User: The target is proteinase inhibitor I78 from Actinomycetes.

Target sequence: MTATSPPGPADEPERYVGLETGEAERQARSRGWRILRSVPPGAMVTMEFRPGRLNFEVEADRVKRAWQG

Starting antibody Fv, numbered sequentially along each chain: VH: QVQLVQSGGEVKKPGASVKVSCKASGYTFTNYSISWVRQAPGQGLEWMGWISPNTGFTNYEQKFQGRVTMTTDTSTGTAYMELRSLTSDDTAVYYCARRPRSSGYGPSSGAMDVWGQGTTVTVSS VL: DIQLTQSPDSLAVSLGERATINCKSSQSLFFSPFQRNALAWYQQKPGQPPKLLIYWASTRASGVPDRFSGSGSGTDFTLTISSLQAEDVAVYYCQQFHTKNFTFGGGTKVDIK

Computed backbone of the complex, before any changes:
């Protein structure tokens, strides 16, 4: 049994790289992303990827990297 | 099998534009992005940018902003790179290259696993 | 932008001996959420396009002989050819994909001594 989220919108997560976190979140929501996660400096995440979640690795309040999962 | 085949070499005058094509085959074109990399004679590799065929999103290297346009035609599986306002410094071999397919989710690798054969562009008066 | 400095610029190695190529980054390439370093290695033979050897610093690409290995973390990375073969004569490049603006190292030419 899988409790999977719906797939995310047709988008390119890497478009958010370089934006301030708040601006990235606003733009992502306007493009249809419902589940957002910011990963703070030094945090680890598991390899358990979640469909429809947009992740930001944040450093100094800017998106350093972005991916779905 | 997986293959990127580029258009033929070109000779251009300063101030002209060049448009190089890159025909993909052997994989689902919209699942991978296409990078463009150039190499001047006797020099190293210089990344120019990439395009996502899925979304049309482009990411250009700063020095090429305003001079380069990357596009795709998903119906033919072809990527294009146009470089405008050519100077002799633009003489190089231009490569298209495919980024490796990620596991479907997770961070994308920026590495380039399949390369075209290269297109020589010579800019001279 | 992240600068990559390769050393040496060139080296000559006897057949069957170990070749070691270094790549130093001006900034850490470590992606802490996944404990991976955003670095790739390429081989380029004369008149040919580059060929991907290693990505994520240490993962060998499909079809690459296991005499090629990548190691290192943070700012310091190494490509090792454990037993140099004649067909390994080439220029080797590192490449970072840690930031959105990818950059290459300057290359290291490997020849047979």

Model: All structures and binding changes here are computed predictions, not measurements.

User: Which way does binding move with heavy-chain G to T at position 106 and light-chain K to I at position 100?

Model: Heavy-chain G106 makes a backbone-to-backbone hydrogen bond with target Q68, and light-chain K100 rests against target V17. Predicted binding deteriorates, so the starting design remains the template, the best design so far. The threonine loses that bond and only grazes target W67, while the isoleucine meets target E14 and V17. Light-chain P33 also loses its backbone bond to target V45. Threonine may crowd the loop, though either mutation could be responsible.

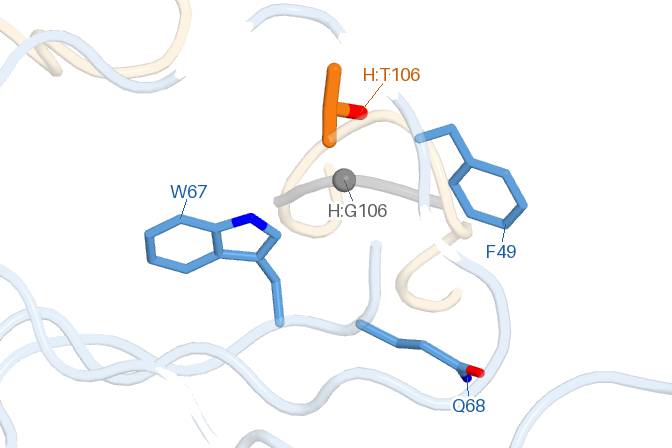
Heavy-chain G to T at position 106, with the old residue gray, the new one orange and target F49, W67 and Q68 blue. Only one of the repeated predictions is pictured each time, with dashes for its possible hydrogen bonds; the description keeps to bonds found in a majority of the models.

User: Does a mutant with heavy-chain N to M at position 54 and R to K at position 101 gain or lose affinity?

Model: Neither original residue touches the target consistently. The mutant gains predicted affinity and becomes the template. The methionine brushes target D11 and E12, and the lysine makes no lasting contact. These contacts do little to explain the gain, and neither mutation can be credited alone.

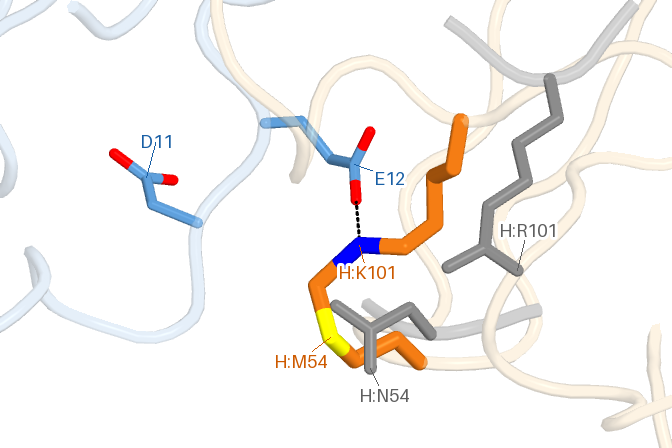
Heavy-chain N to M at position 54 and R to K at position 101, with target D11 and E12.

User: Any penalty from heavy-chain T to N at position 55 with light-chain F to Y at position 34?

Model: Heavy-chain T55 lies against target D11 and E12, hydrogen-bonding to the latter. Light-chain F34 nestles among target V45, M47, F49 and W67. Yes, a large penalty is predicted, and the template stays. The mutant cannot be placed reliably, so its contacts are unknown. Asparagine may fit poorly, or tyrosine's hydroxyl may be unwelcome in that hydrophobic patch.

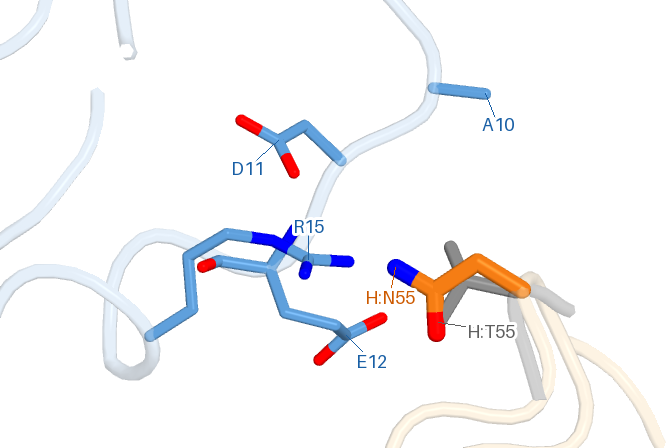
Heavy-chain T to N at position 55, overlaid on the template's pose, with target A10, D11, E12 and R15.

User: How does heavy-chain G to S at position 106, with light-chain S to M at position 32, change binding?

Model: The glycine holds its backbone bond to target Q68, and light-chain S32 hydrogen-bonds to the backbone of target G42. The pair erodes modelled binding and is dropped. No dependable structure emerges. Methionine lacks serine's bonding hydroxyl, and replacing glycine may disturb the heavy-chain loop, but both explanations are tentative.

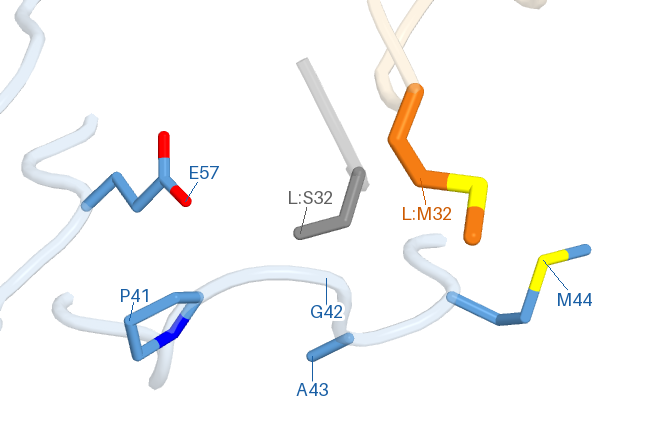
Light-chain S to M at position 32, with target P41, G42, A43, M44 and E57.

User: What happens if we go with heavy-chain G to S at position 104 and light-chain P to W at position 33?

Model: Heavy-chain G104 skims target Q68. Light-chain P33 sits against target V45, E57 and W67 and shares a backbone hydrogen bond with V45. Computed binding gets weaker, so neither is kept. The serine still skims Q68. The tryptophan hydrogen-bonds to E57 and touches W67, but the V45 bond disappears, and light-chain F31 loses E57 and W67. The bulky ring probably unsettles CDR-L1.

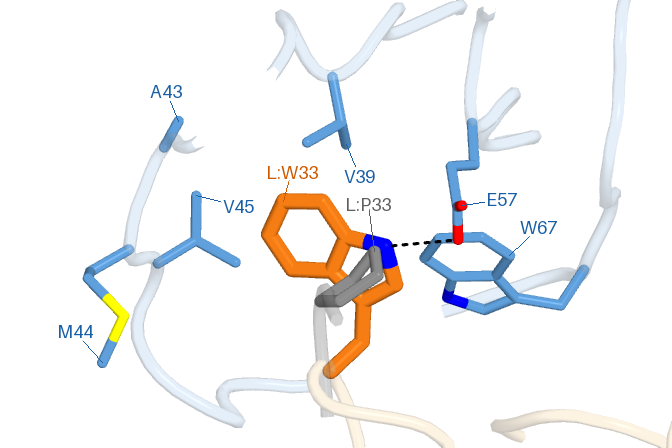
Light-chain P to W at position 33, with target V39, V45, E57 and W67.

User: Which direction does binding take with heavy-chain T to H at position 55 alone?

Model: The threonine contacts target D11 and hydrogen-bonds to E12. Predicted binding deteriorates sharply, and the template stands. The mutant's placement is uncertain, but together with the asparagine mutant, this suggests the site prefers a compact side chain with a hydroxyl.

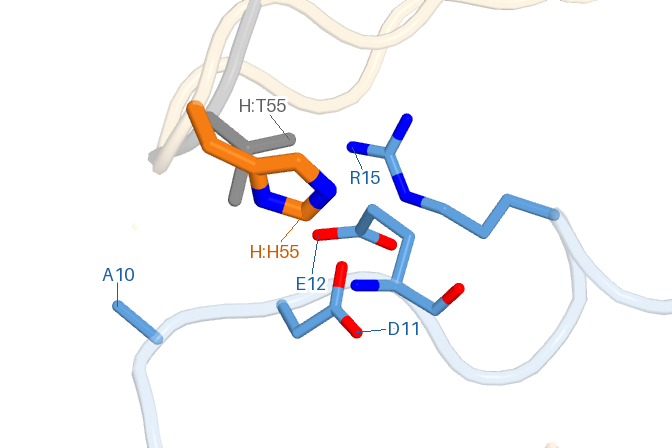
Heavy-chain T to H at position 55, overlaid on the template's pose, with target A10, D11, E12 and R15.

User: Is affinity gained or lost with heavy-chain S to Y at position 52 and S to G at position 103?

Model: Heavy-chain S52 hydrogen-bonds to target E12, while heavy-chain S103 has only a glancing contact with target Q68. The mutant loses a great deal of predicted affinity and is set aside. Its contacts cannot be read with confidence. Tyrosine may be too large to reproduce serine's bond, and glycine could also loosen CDR-H3.

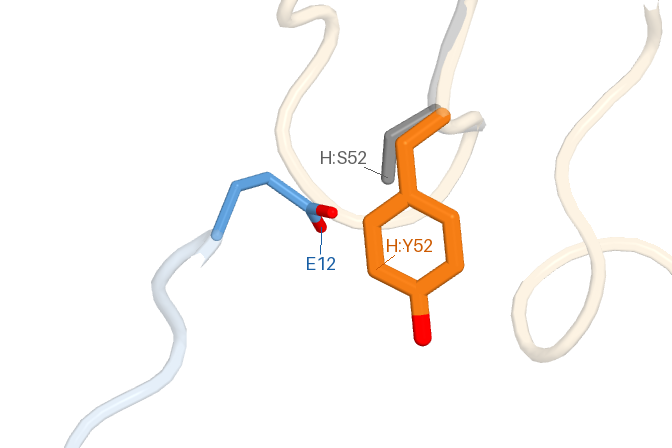
Heavy-chain S to Y at position 52, overlaid on the template's pose, with target E12.

User: Any penalty from light-chain R to M at position 36?

Model: This CDR-L1 arginine has no stable contact with the target. There is no penalty; the prediction is a bonus, and the mutant becomes the template. Methionine makes no regular contact either, so the contacts leave the gain unexplained. Removing a positive charge from this loop might help indirectly.

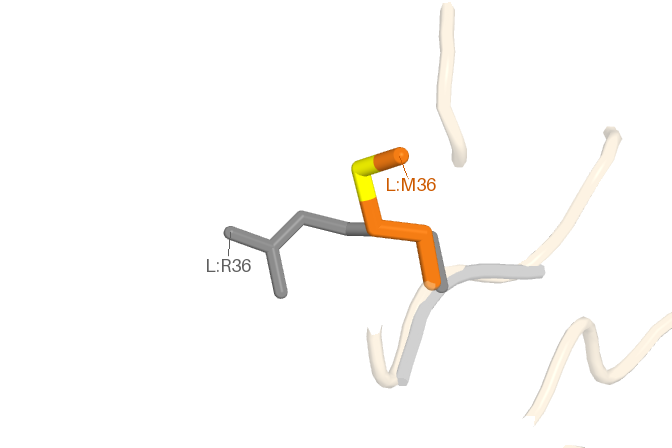
Light-chain R to M at position 36, with no target residue near enough to draw.

User: Briefly, how does heavy-chain G to F at position 106 change binding?

Model: Here the glycine bonded to target Q68 is replaced on its own. That severely erodes predicted binding, so glycine stays. The phenylalanine reaches target M47, but the backbone bond is gone. Heavy-chain Y105 loses target P51 and Q68, and light-chain F34 loses target F49. As the threonine and serine mutants also suggest, the loop may need glycine's small size or backbone freedom to approach Q68.

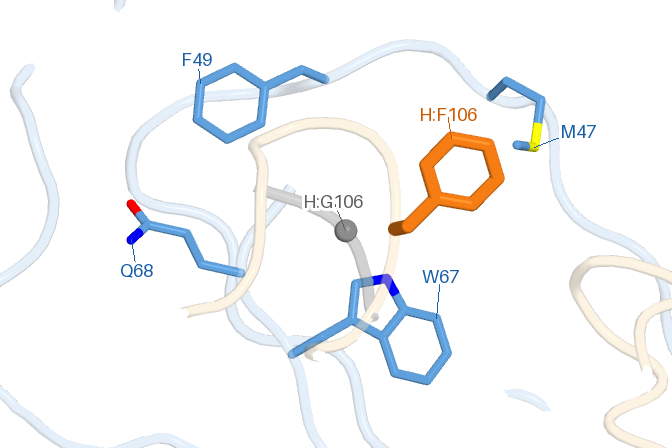
Heavy-chain G to F at position 106, with target M47, F49, W67 and Q68.

User: What happens with light-chain A to D at position 38?

Model: The alanine makes no sustained contact with the target. Predicted binding improves, and this mutant becomes the template. The aspartate forms a salt bridge with target R65, which light-chain H98 stops contacting, and heavy-chain P107 settles against target F49 and W67. Pairing the arginine with an opposite charge is the likely benefit.

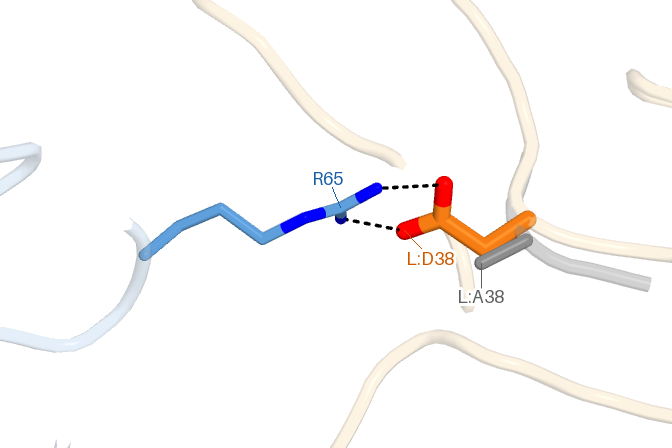
Light-chain A to D at position 38, with target R65.

User: Which way does binding go with heavy-chain R to I at position 99?

Model: The arginine forms a salt bridge with target E14. Modelled binding goes down, so arginine is retained. Isoleucine finds no lasting partner. Heavy-chain F57 now touches E14, but that apparently cannot replace the charge pair.

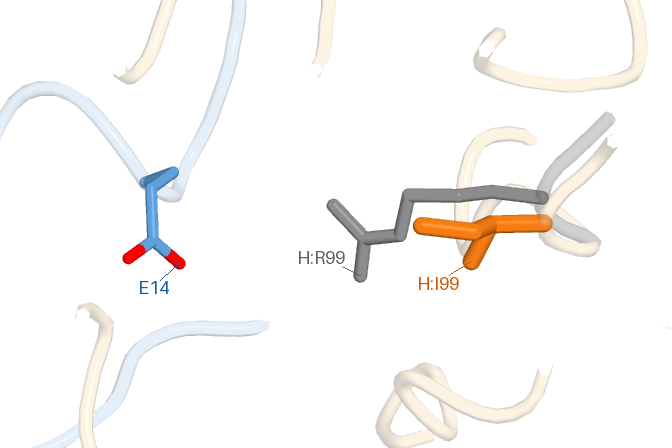
Heavy-chain R to I at position 99, with target E14.

User: Does heavy-chain S to N at position 102 gain or lose affinity?

Model: The serine only grazes target E12. Predicted affinity is roughly conserved, and the template is unchanged. Asparagine makes no consistent contact, and heavy-chain P107 slips off target F49. Neither lost contact seems to contribute much.

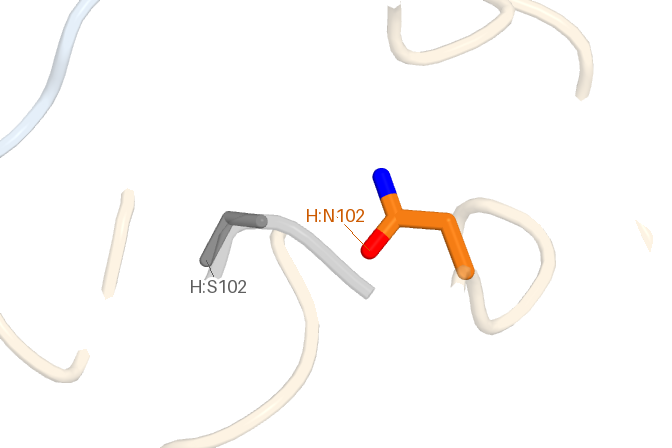
Heavy-chain S to N at position 102, with the template overlaid on the mutant's pose and no target residue near enough to draw.

User: Any penalty from heavy-chain Y to N at position 105 with light-chain F to Y at position 31?

Model: Heavy-chain Y105 lies across target F49, P51 and Q68, and light-chain F31 across target E57, R65 and W67. Yes, the predicted penalty is large, and both are discarded. The new light-chain tyrosine keeps the same partners, while the asparagine shifts to target M47. Heavy-chain G106 and S108 lose their backbone bonds to target Q68 and R65, respectively. Losing the heavy-chain ring looks the likelier cause, though this mutant does not isolate it.

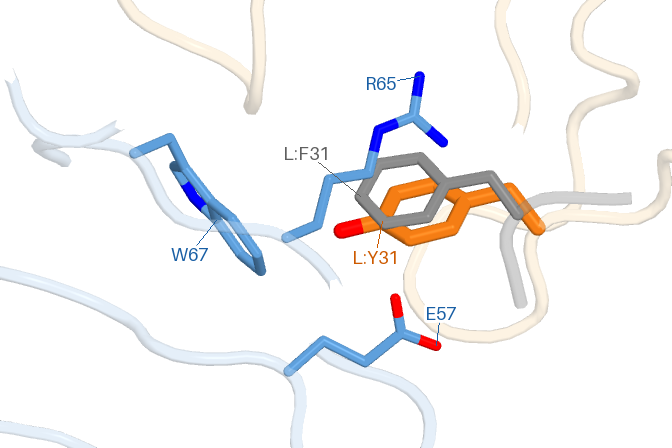
Light-chain F to Y at position 31, with target E57, R65 and W67.

User: How is binding changed by heavy-chain S to T at position 102 and light-chain F to D at position 97?

Model: The serine lightly touches target E12, and the phenylalanine brushes target R65. The pair erodes computed binding and is not carried forward. The threonine has no regular contact, the aspartate only brushes R65 without a salt bridge, and heavy-chain P107 loses target F49. The contacts give no clear explanation, though the phenylalanine might support the antibody's own loops.

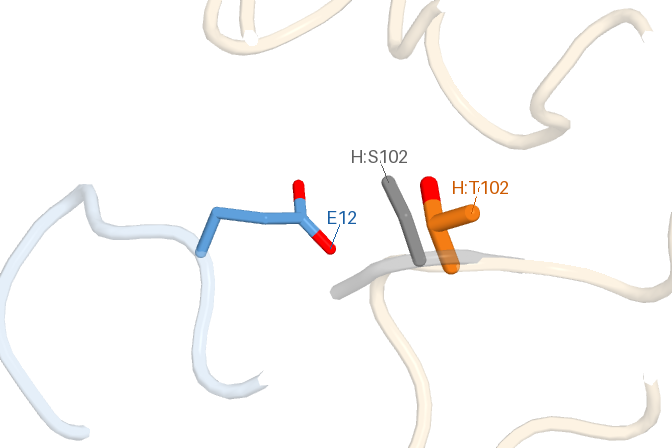
Heavy-chain S to T at position 102, with target E12.

User: What if we go with heavy-chain M to R at position 54 and light-chain F to E at position 31?

Model: The methionine just reaches target D11, while the phenylalanine covers target E57, R65 and W67. Predicted binding gets much weaker, so the template holds. The arginine bonds to the backbone of D11 and forms a salt bridge with target E12. The glutamate pairs with R65 but gives up E57 and W67. Heavy-chain P107 also loses W67, and heavy-chain S108 its bond to R65. The new charge pairs apparently cannot compensate for the lost aromatic packing.

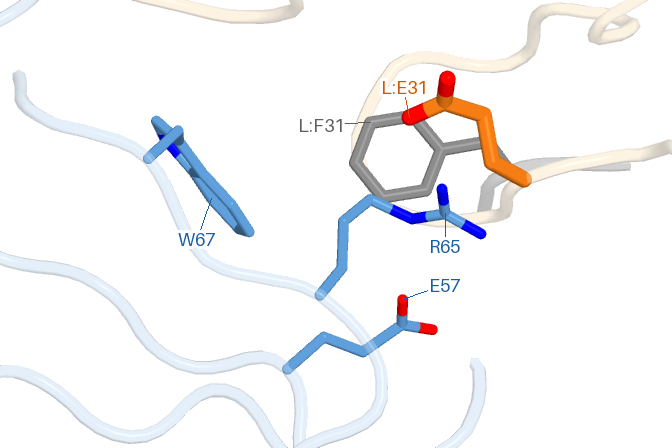
Light-chain F to E at position 31, with target E57, R65 and W67.

User: Which direction does binding take with heavy-chain Y to P at position 105 and light-chain F to V at position 97?

Model: The tyrosine rests on target F49, P51 and Q68, and the phenylalanine skims target R65. Predicted binding falls steeply, and neither is adopted. The valine still skims R65, but the proline only grazes target M47, E48 and F49. Heavy-chain G106 loses its Q68 bond, and both heavy-chain P107 and light-chain F34 lose F49. As with asparagine, removing the tyrosine seems to dislodge CDR-H3, although the valine may contribute.

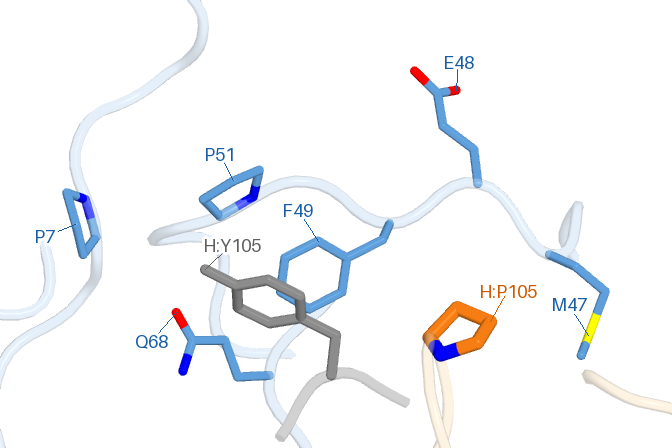
Heavy-chain Y to P at position 105, with target M47, E48, F49, P51 and Q68.

User: Which design is best overall, and what does this target want from a binder?

Model: The best carries heavy-chain N to M at position 54 and R to K at position 101, plus light-chain R to M at position 36 and A to D at position 38. It is predicted to bind far better than the start, with a confidently modelled interface.

Its sequence: VH: QVQLVQSGGEVKKPGASVKVSCKASGYTFTNYSISWVRQAPGQGLEWMGWISPMTGFTNYEQKFQGRVTMTTDTSTGTAYMELRSLTSDDTAVYYCARRPKSSGYGPSSGAMDVWGQGTTVTVSS VL: DIQLTQSPDSLAVSLGERATINCKSSQSLFFSPFQMNDLAWYQQKPGQPPKLLIYWASTRASGVPDRFSGSGSGTDFTLTISSLQAEDVAVYYCQQFHTKNFTFGGGTKVDIK

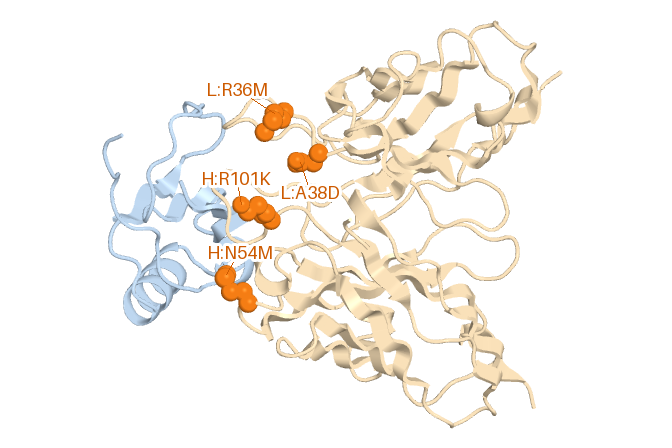
The final complex, with the target pale blue, the binder pale orange and side chains that differ from the start as orange spheres.

The predictions favor rings over the target's largely hydrophobic surface of V45, M47, F49, P51 and W67, supplied by light-chain F31, P33 and F34 and heavy-chain Y105 and P107. They also favor keeping the backbone bonds from heavy-chain G106 to target Q68 and from light-chain P33 to target V45.

Around that core, they favor opposite charges, with heavy-chain R99 facing target E14 and light-chain D38 facing target R65, and small hydroxyl side chains at heavy-chain positions 52 and 55 beside target E12. Methionine is preferred to arginine at light-chain position 36, for reasons the contacts do not show.

Although much of the evidence comes from paired mutations, the predictions argue against adding a side chain at heavy-chain position 106, enlarging heavy-chain S52, heavy-chain T55 or light-chain P33, and giving up an interface aromatic ring, even for a salt bridge.